# Designing a minibinder for a Mycobacteriales sigma 54 modulation/S30EA ribosomal C-terminal domain-containing protein

Target sequence: MATAPLARPNPPAVDHTGRAVFIRRKPVVLRRATPLQAVAVMDAMDYDAHLFTDAETGEDAMVYRAGPSGLRLSRQRQVYPPGWAWSPRASGPPAPLTVNSRATPALTESSAVFRAREHAFHLLFYTEVATGRGNLLYPRYDGNLGIIAAAQRV

Starting binder: DRDERFARTRRAIVSYQRGERERAIRELGGRDPALERRLREANRRIERALAALIEAKRRRRSEGERERRVDAYLEAANAFVALLD

In silico complex, binder last:
């Protein structure tokens, strides 16, 4: 008869050398914006990716650059942005902002760390199951992992 | 009927975001001239705030100044969106 331990500390991730990889969480009050406003912010601030709360849907989202002229949008649940993604396009250039076709994964922090290491992601945008909010997991310059976690204003 | 109104509003928002602002404002206002006027005023505030933000980036202003310009831009944008409730 095995009993589950009552609580466990989050295990540290390890890198390719077996060294422990620590997680630094930063709570951030996200700015509320539409996806295109978030792109304007990303450009003005010289960010490579920008986590925000989508003013049109109320969910957390991220805009990011995917190549020299490519812009992409990931949102927690809505995979079809308002407007241009549903407009008929018989011909002509693609929309300036591509929406990911899948909702972000819902993960615990430990699952997100495991998945990021398994797939060697530079960035992982996910829904934290404990909060229902969007988190961004990213590699830090010191070899550890960072998580930007959406927080409420105090 | 409800689906059609949603689709029209969505197309107008996309038109606004693509720079077709005059047409988009007319569609968002519908047959309500007071709403249309308030949307135009709010749009002018957005345009001024965005221009200031672009200028701050072009002139390589400090991160703090650019952040303040971002906040002003998003505040103006939120005021526009609030009119659509």
């Amino acid at each position: 008869m095995a009993t589950a331990p009552l609580a466990r500390p989050n295990p540290p991730a390890v890198d390719h050398t077996g060294r422990a990889v620590f997680i630094r969480r930063k709570p951030v009050v996200l700015r509320r914006a539409t996806p295109l406003q978030a792109v304007a912010v990303m450009d003005a601030m010289d960010y490579d990716a920008h986590l925000f709360t989508d003013a049109e849907t109320g969910e957390d989202a991220m805009v990011y650059r995917a190549g020299p002229s490519g812009l992409r949008l990931s949102r927690q649940r809505q995979v079809y942005p308002p407007g241009w993604a549903w407009s008929p396009r018989a011909s002509g250039p693609p929309a300036p902002l591509t929406v990911n076709s899948r909702a972000t994964p819902a993960l615990t922090e430990s699952s997100a760390v495991f998945r990021a290491r398994e797939h060697a992601f530079h960035l992982l945008f996910y829904t934290e199951v404990a909060t229902g909010r969007g988190n961004l997991l990213y590699p830090r310059y010191d070899g550890n992992l960072g998580i930007i976690a959406a927080a409420q204003r105090v | 009927d409800r689906d059609e109104r949603f689709a029209r509003t969505r197309r107008a928002i996309v038109s606004y975001q693509r720079g077709e602002r005059e047409r988009a404002i007319r569609e968002l206002g519908g047959r309500d001239p007071a709403l249309e006027r308030r949307l135009r005023e709010a749009n002018r505030r957005i345009e001024r705030a965005l221009a200031a933000l672009i200028e701050a980036k072009r002139r390589r202003r400090s991160e703090g100044e650019r952040e303040r310009r971002v906040d002003a831009y998003l505040e103006a944008a939120n005021a526009f969106v609030a009119l659509l409730d």

All structures and binding effects described here come from computation, not measurement.

## Arg10→Asp + Leu74→Gln

Binder Arg10, in helix 1, grazes the target around Pro82 and Trp86, while Leu74, in helix 3, rests against target Arg31 and Val41. If the binder carries Arg10→Asp + Leu74→Gln, does predicted binding get stronger?

No, it weakens sharply, and no reliable binding mode emerges. Reversing a charge or making a hydrophobic contact polar could each be responsible. The starting design remains the running best.

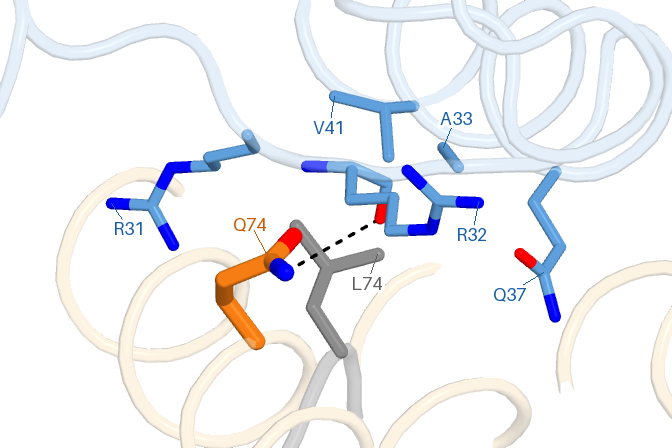
Leu74→Gln near target Arg31, Gln37 and Val41, with the old side chain gray, the new one orange and target residues blue. Only one of the repeated predictions is pictured each time, with dashes for its possible hydrogen bonds; a bond that most other predictions lack is treated as absent in the text.

## Glu67→Pro + Asp71→Glu

In helix 3, binder Glu67 touches target Met45, and Asp71 forms a salt bridge with target Arg31. Is Glu67→Pro + Asp71→Glu expected to enhance or reduce affinity?

It is expected to reduce it greatly, and the mutant cannot be placed with confidence. Proline lacks the backbone NH that helices use for hydrogen bonding, making it the likelier culprit, though the longer Glu71 may also fit poorly. Neither is kept.

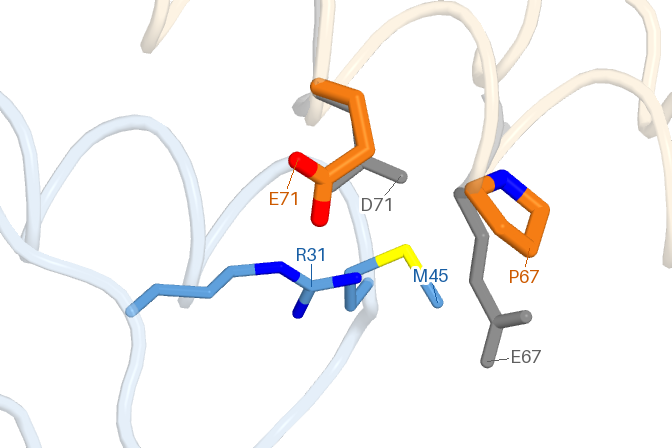
Glu67→Pro + Asp71→Glu, laid onto the earlier pose, with target Arg31 and Met45.

## Leu74→Arg

Binder Leu74 lies against target Val41 and Arg31. Is the Leu74→Arg mutant predicted to outperform the running best?

No, it falls far behind, without a dependable pose. Arginine probably brings unwelcome positive charge beside Arg31 and covers Val41 poorly. Together with the earlier glutamine mutant, this suggests that position 74 needs a hydrophobic side chain. Leucine stays.

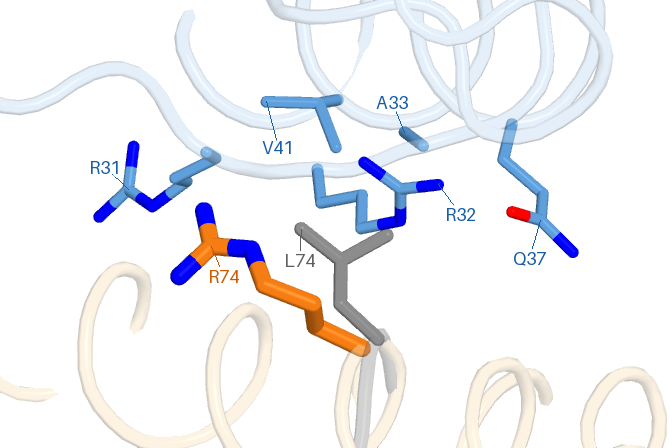
Leu74→Arg, laid onto the earlier pose, near target Arg31, Gln37 and Val41.

## Glu20→Gln

Binder Glu20, in helix 1, has no lasting contact with the target. Would Glu20→Gln strengthen modelled binding?

Yes, by a large margin, and this mutant becomes the running best. Gln20 itself only brushes target Trp84, but the pose shifts. Binder Phe6 now meets target Arg65, Arg10 forms a salt bridge with Asp43, and Ile13 settles against Leu36. Removing the negative charge while keeping the side chain's size may let helix 1 sit more favorably.

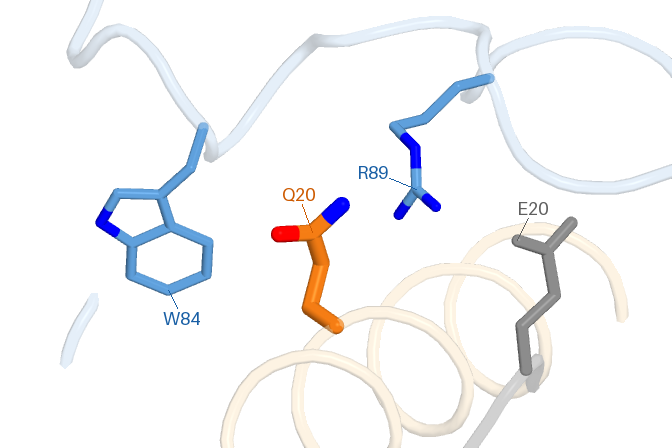
Glu20→Gln near target Trp84 and Arg89, with the old binder laid onto the new pose.

## Ser15→Glu

Binder Ser15, also in helix 1, makes no consistent target contact. Should Ser15→Glu be expected to raise or lower affinity?

The prediction is that it raises it, and the mutation is carried forward. Glu15 has no stable partner on the target either, although binder Leu84 gains contact with target Trp86. Local contacts do not explain the gain. Glutamate favors helices more than serine does, so it may steady helix 1.

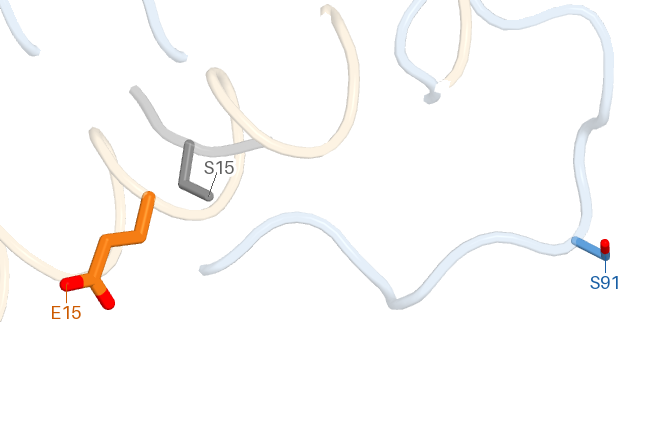
Ser15→Glu with target Ser91.

## Arg21→Met + Glu67→Gln

Binder Arg21, in helix 1, leans on target Trp86, and Glu67 on target Met45. Does Arg21→Met + Glu67→Gln beat the running best in predicted binding?

Yes, and both mutations are kept. The new residues retain those partners. Elsewhere, binder Ile13 reaches target Leu71, Tyr16 hydrogen-bonds to the Pro82 backbone, and Gln20 trades Trp84 for a hydrogen bond with Glu56, while Val70 loses Arg31. Uncharged side chains plausibly suit the nonpolar Trp86 and Met45 better, but neither mutation can be credited alone.

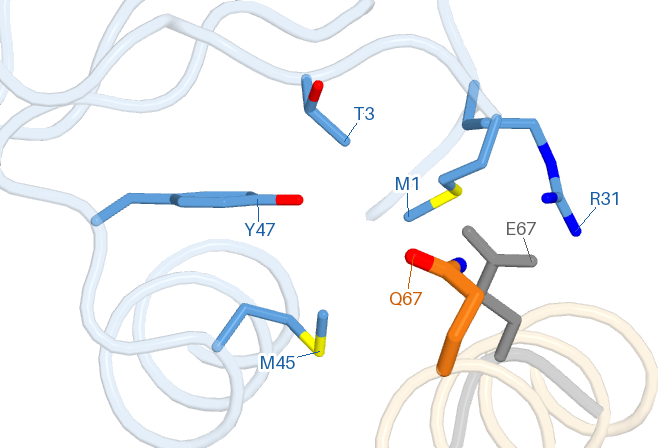
Glu67→Gln with target Arg31, Met45 and Tyr47.

## Ala12→Gly + Ile13→Val

In helix 1, binder Ala12 skims target Pro96, and Ile13 nestles among target Leu36, Val39, Leu71 and Pro96. With Ala12→Gly + Ile13→Val, does computed binding get stronger?

No, it stays about the same. Gly12 still skims Pro96, and Val13 keeps every partner except Leu71. The hydrophobic patch seems to tolerate a slightly smaller branched residue. The running best is unchanged.

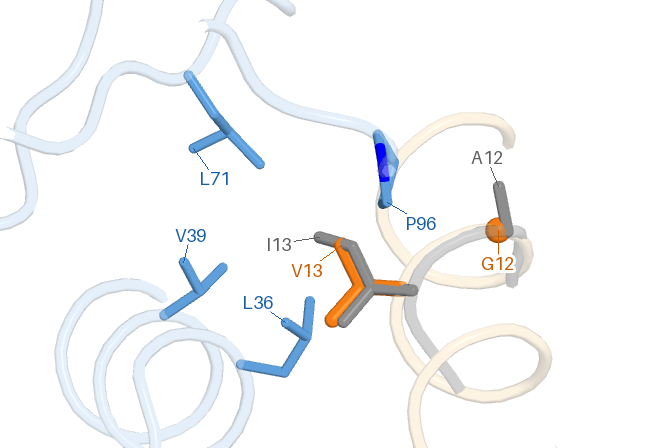
Ala12→Gly + Ile13→Val with target Leu36, Val39, Leu71 and Pro96.

## Arg5→Gln

Binder Arg5, early in helix 1, lies against Pro68 in a target loop. Is Arg5→Gln expected to be affinity-enhancing or affinity-reducing?

It is expected to be neither. Gln5 touches Pro68 too, suggesting that this contact relies on the side chain's carbon atoms and has no need for a positive charge. Arg5 is retained.

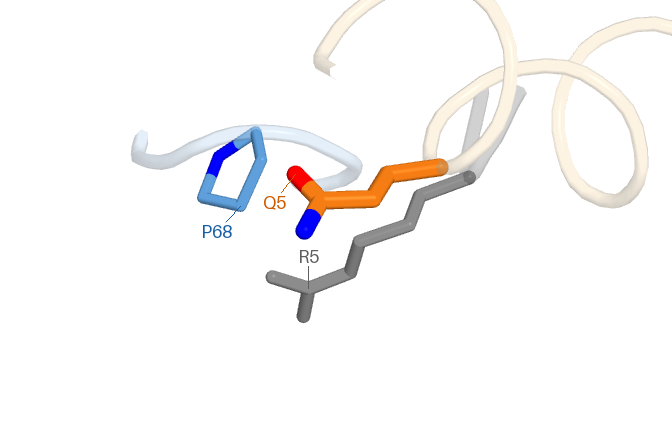
Arg5→Gln beside target Pro68.

## Glu27→Gln

Binder Glu27, late in helix 1, contacts target Ser87. Is the Glu27→Gln mutant predicted to bind better than the running best?

No, they perform alike. Gln27 makes only glancing contact with target Trp86 and Ser87. The substitution that helps at position 20 brings no evident gain here, perhaps because this position is peripheral. It is not adopted.

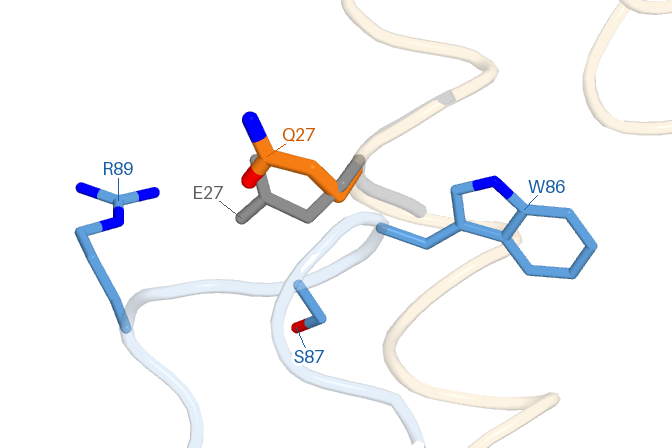
Glu27→Gln near target Trp86, Ser87 and Arg89.

## Phe80→Ser

Binder Phe80, in helix 3, sits against target Trp86. If the binder carries Phe80→Ser, does predicted binding strengthen?

No, it becomes much weaker, so Phe80 stays. Ser80 has no steady hold on the target, and binder Phe6 loses target Ser69 and Leu71. New contacts from binder Arg5 to Pro68 and Ser69, and from Tyr16 to Trp84, do not compensate. Small, polar serine probably cannot replace a well-fitted aromatic ring against tryptophan.

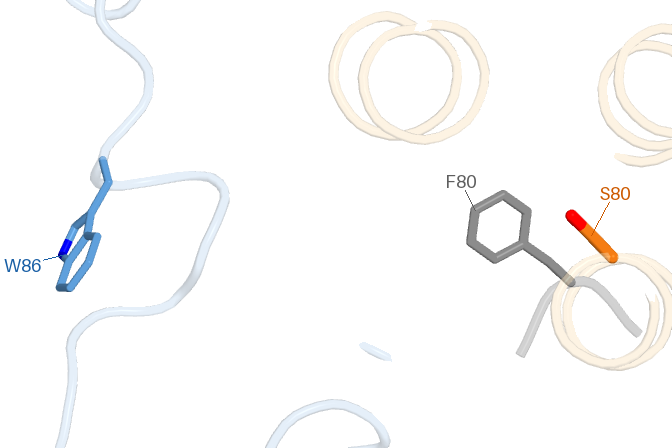
Phe80→Ser beside target Trp86.

## Arg10→His + Ala24→Met

In helix 1, binder Arg10 now forms a salt bridge with target Asp43, and Ala24 touches target Trp86. Is Arg10→His + Ala24→Met expected to enhance or reduce affinity?

It is expected to reduce it, and both mutations are dropped. His10 touches target Val39 and Asp43 without the salt bridge, while Met24 stays on Trp86. Binder Lys57 also approaches the like-charged target Arg65, and Arg5 leaves Pro68. The missing salt bridge is a plausible cause, though the bulkier methionine may contribute.

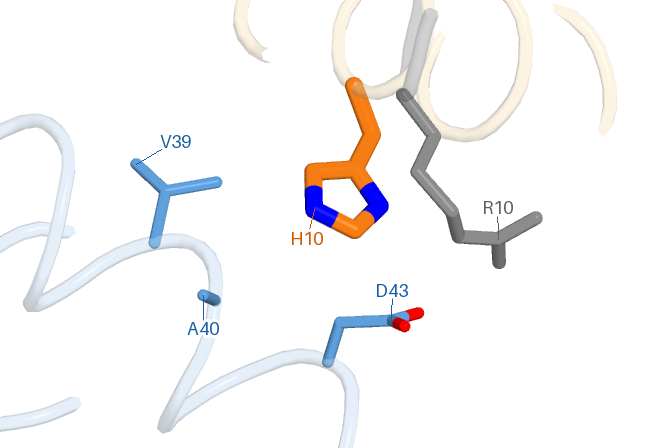
Arg10→His with target Val39, Ala40 and Asp43.

## Arg5→His

Binder Arg5 rests on target Pro68. Does the Arg5→His mutant outperform the running best in modelled binding?

No, the two are about level, and Arg5 stays. His5 preserves the Pro68 contact. Since arginine, glutamine and histidine all serve, this site appears undemanding about shape and charge.

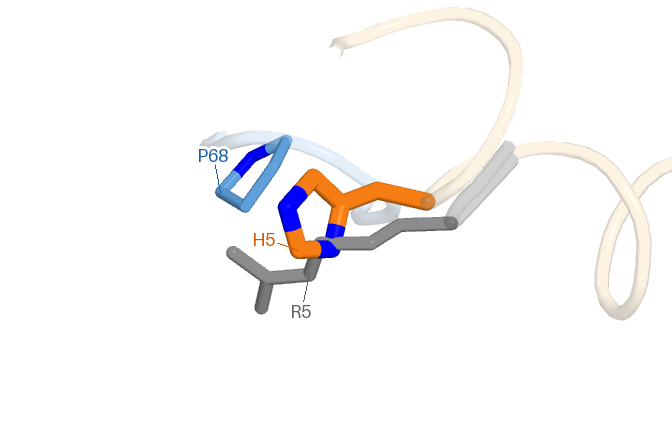
Arg5→His beside target Pro68.

## Phe80→Trp

Binder Phe80 presses its ring against target Trp86. Would Phe80→Trp make computed binding stronger?

No, it would weaken, so the mutation is discarded. Trp80 finds no stable target contact, and the pose shifts. Binder Phe6 loses target Ser69, while Arg5 moves to Ser69 and the Pro68 backbone, and Tyr16 hydrogen-bonds to Glu56. With both serine and tryptophan losing Trp86, the site seems to need phenylalanine's particular size and shape.

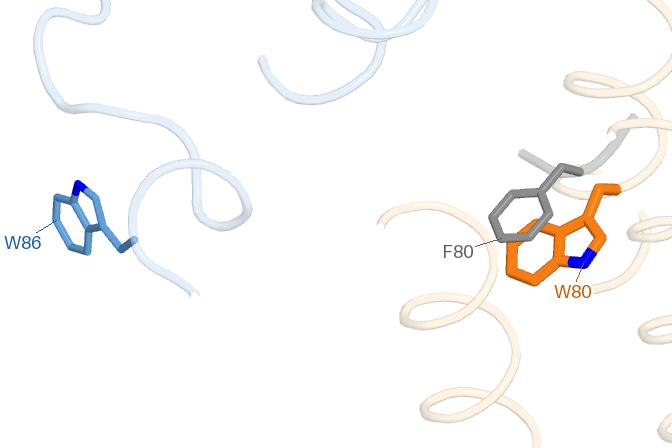
Phe80→Trp beside target Trp86.

## Gln67→Leu

Binder Gln67, in helix 3, touches target Met45. Is Gln67→Leu expected to raise or lower affinity?

No real change is expected, and Gln67 remains. Leu67 keeps the Met45 contact, so extra hydrophobicity apparently adds little. Glutamine and leucine both fit well in helices, unlike the proline tried earlier.

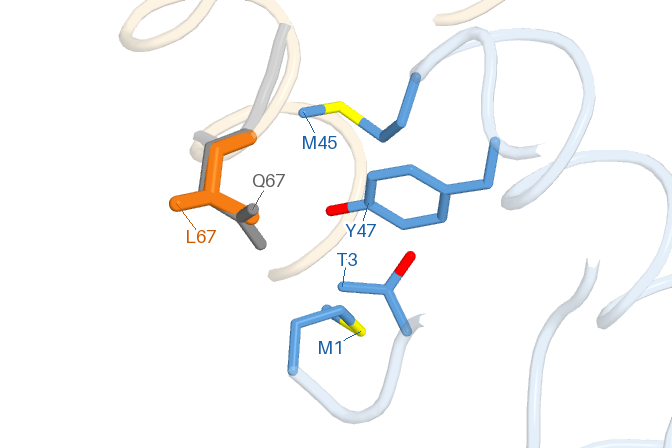
Gln67→Leu with target Met45 and Tyr47.

## Tyr16→Val

Binder Tyr16, in helix 1, contacts target Leu36, Pro94, Ala95 and Pro96, and hydrogen-bonds to the Pro82 backbone. Is the Tyr16→Val mutant predicted to outdo the running best?

No, they come out much the same, and Tyr16 is kept. Val16 holds Leu36, Pro94 and Ala95 but gives up Pro96 and the hydrogen bond. Binder Thr9 and Gln20 lose their hydrogen bonds to target Ser69 and Glu56, and Ile13 loses Leu71. Why these losses cost so little is unclear, though the remaining hydrophobic contact may suffice.

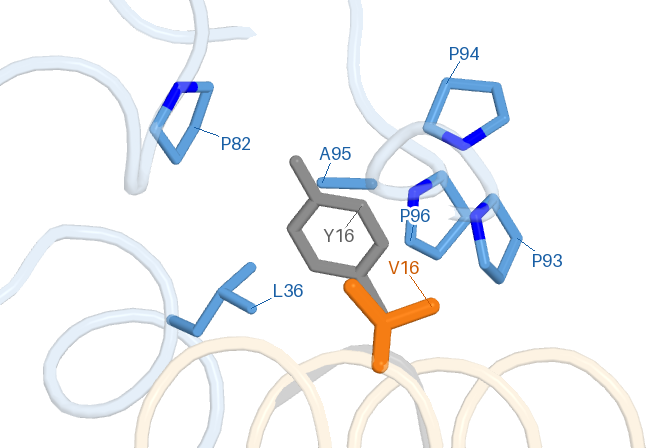
Tyr16→Val with target Leu36, Pro82, Pro94, Ala95 and Pro96.

## Gln20→Trp + Tyr73→Val

Binder Gln20 hydrogen-bonds to target Glu56 and touches Gly83, while Tyr73, in helix 3, covers target Gln37 and Ala40. With Gln20→Trp + Tyr73→Val, does predicted binding get stronger?

No, it drops steeply, and neither mutation is kept. Trp20 merely grazes target Ser87, and Val73 has no persistent contact, although binder Leu53 picks up Ala40. Tryptophan may be too bulky for its site and valine too short to reach the target, but their effects cannot be separated.

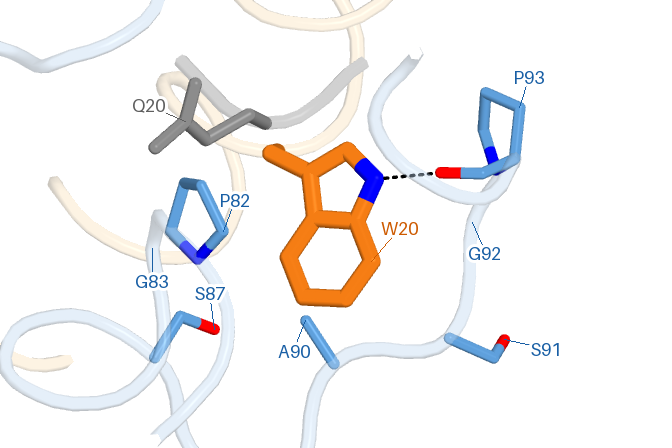
Gln20→Trp near target Pro82, Gly83, Ser87 and Ala90.

## The resulting design

The best design overall carries Ser15→Glu + Glu20→Gln + Arg21→Met + Glu67→Gln. It is predicted to bind far better than the starting binder, with a confidently modelled interface.

Final binder: DRDERFARTRRAIVEYQRGQMERAIRELGGRDPALERRLREANRRIERALAALIEAKRRRRSEGERQRRVDAYLEAANAFVALLD

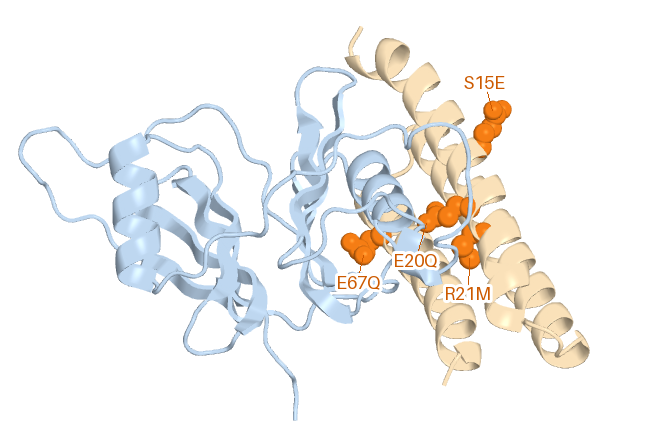
The whole final complex, with the target pale blue, the binder pale orange and side chains that differ from the start as orange spheres.

## What does this target want from a binder?

The predictions favor hydrophobic binder residues in several places: Leu74 against target Val41 and Arg31, Phe80 against Trp86, and positions 13 and 16 around Leu36, where valine is also tolerated. Binder Met21, Ala24, Leu28, Val81 and Leu84 join Phe80 around Trp86.

They also favor neutral glutamine at binder position 20, glutamate at 15, and glutamine or leucine at 67. Arg10, paired with target Asp43, and Tyr73, over Gln37 and Ala40, look worth keeping, though neither is tested alone. Further modelled salt bridges link binder Lys57 to Asp43 and Asp46, Arg66 to Asp46, and Asp71 to Arg31. Positions 5 and 27 accept the polar alternatives tried.

The predictions argue against polar or charged residues at binder position 74, a much smaller or larger side chain at 80, glutamate at 20 and, more tentatively, tryptophan at 20 or proline at 67.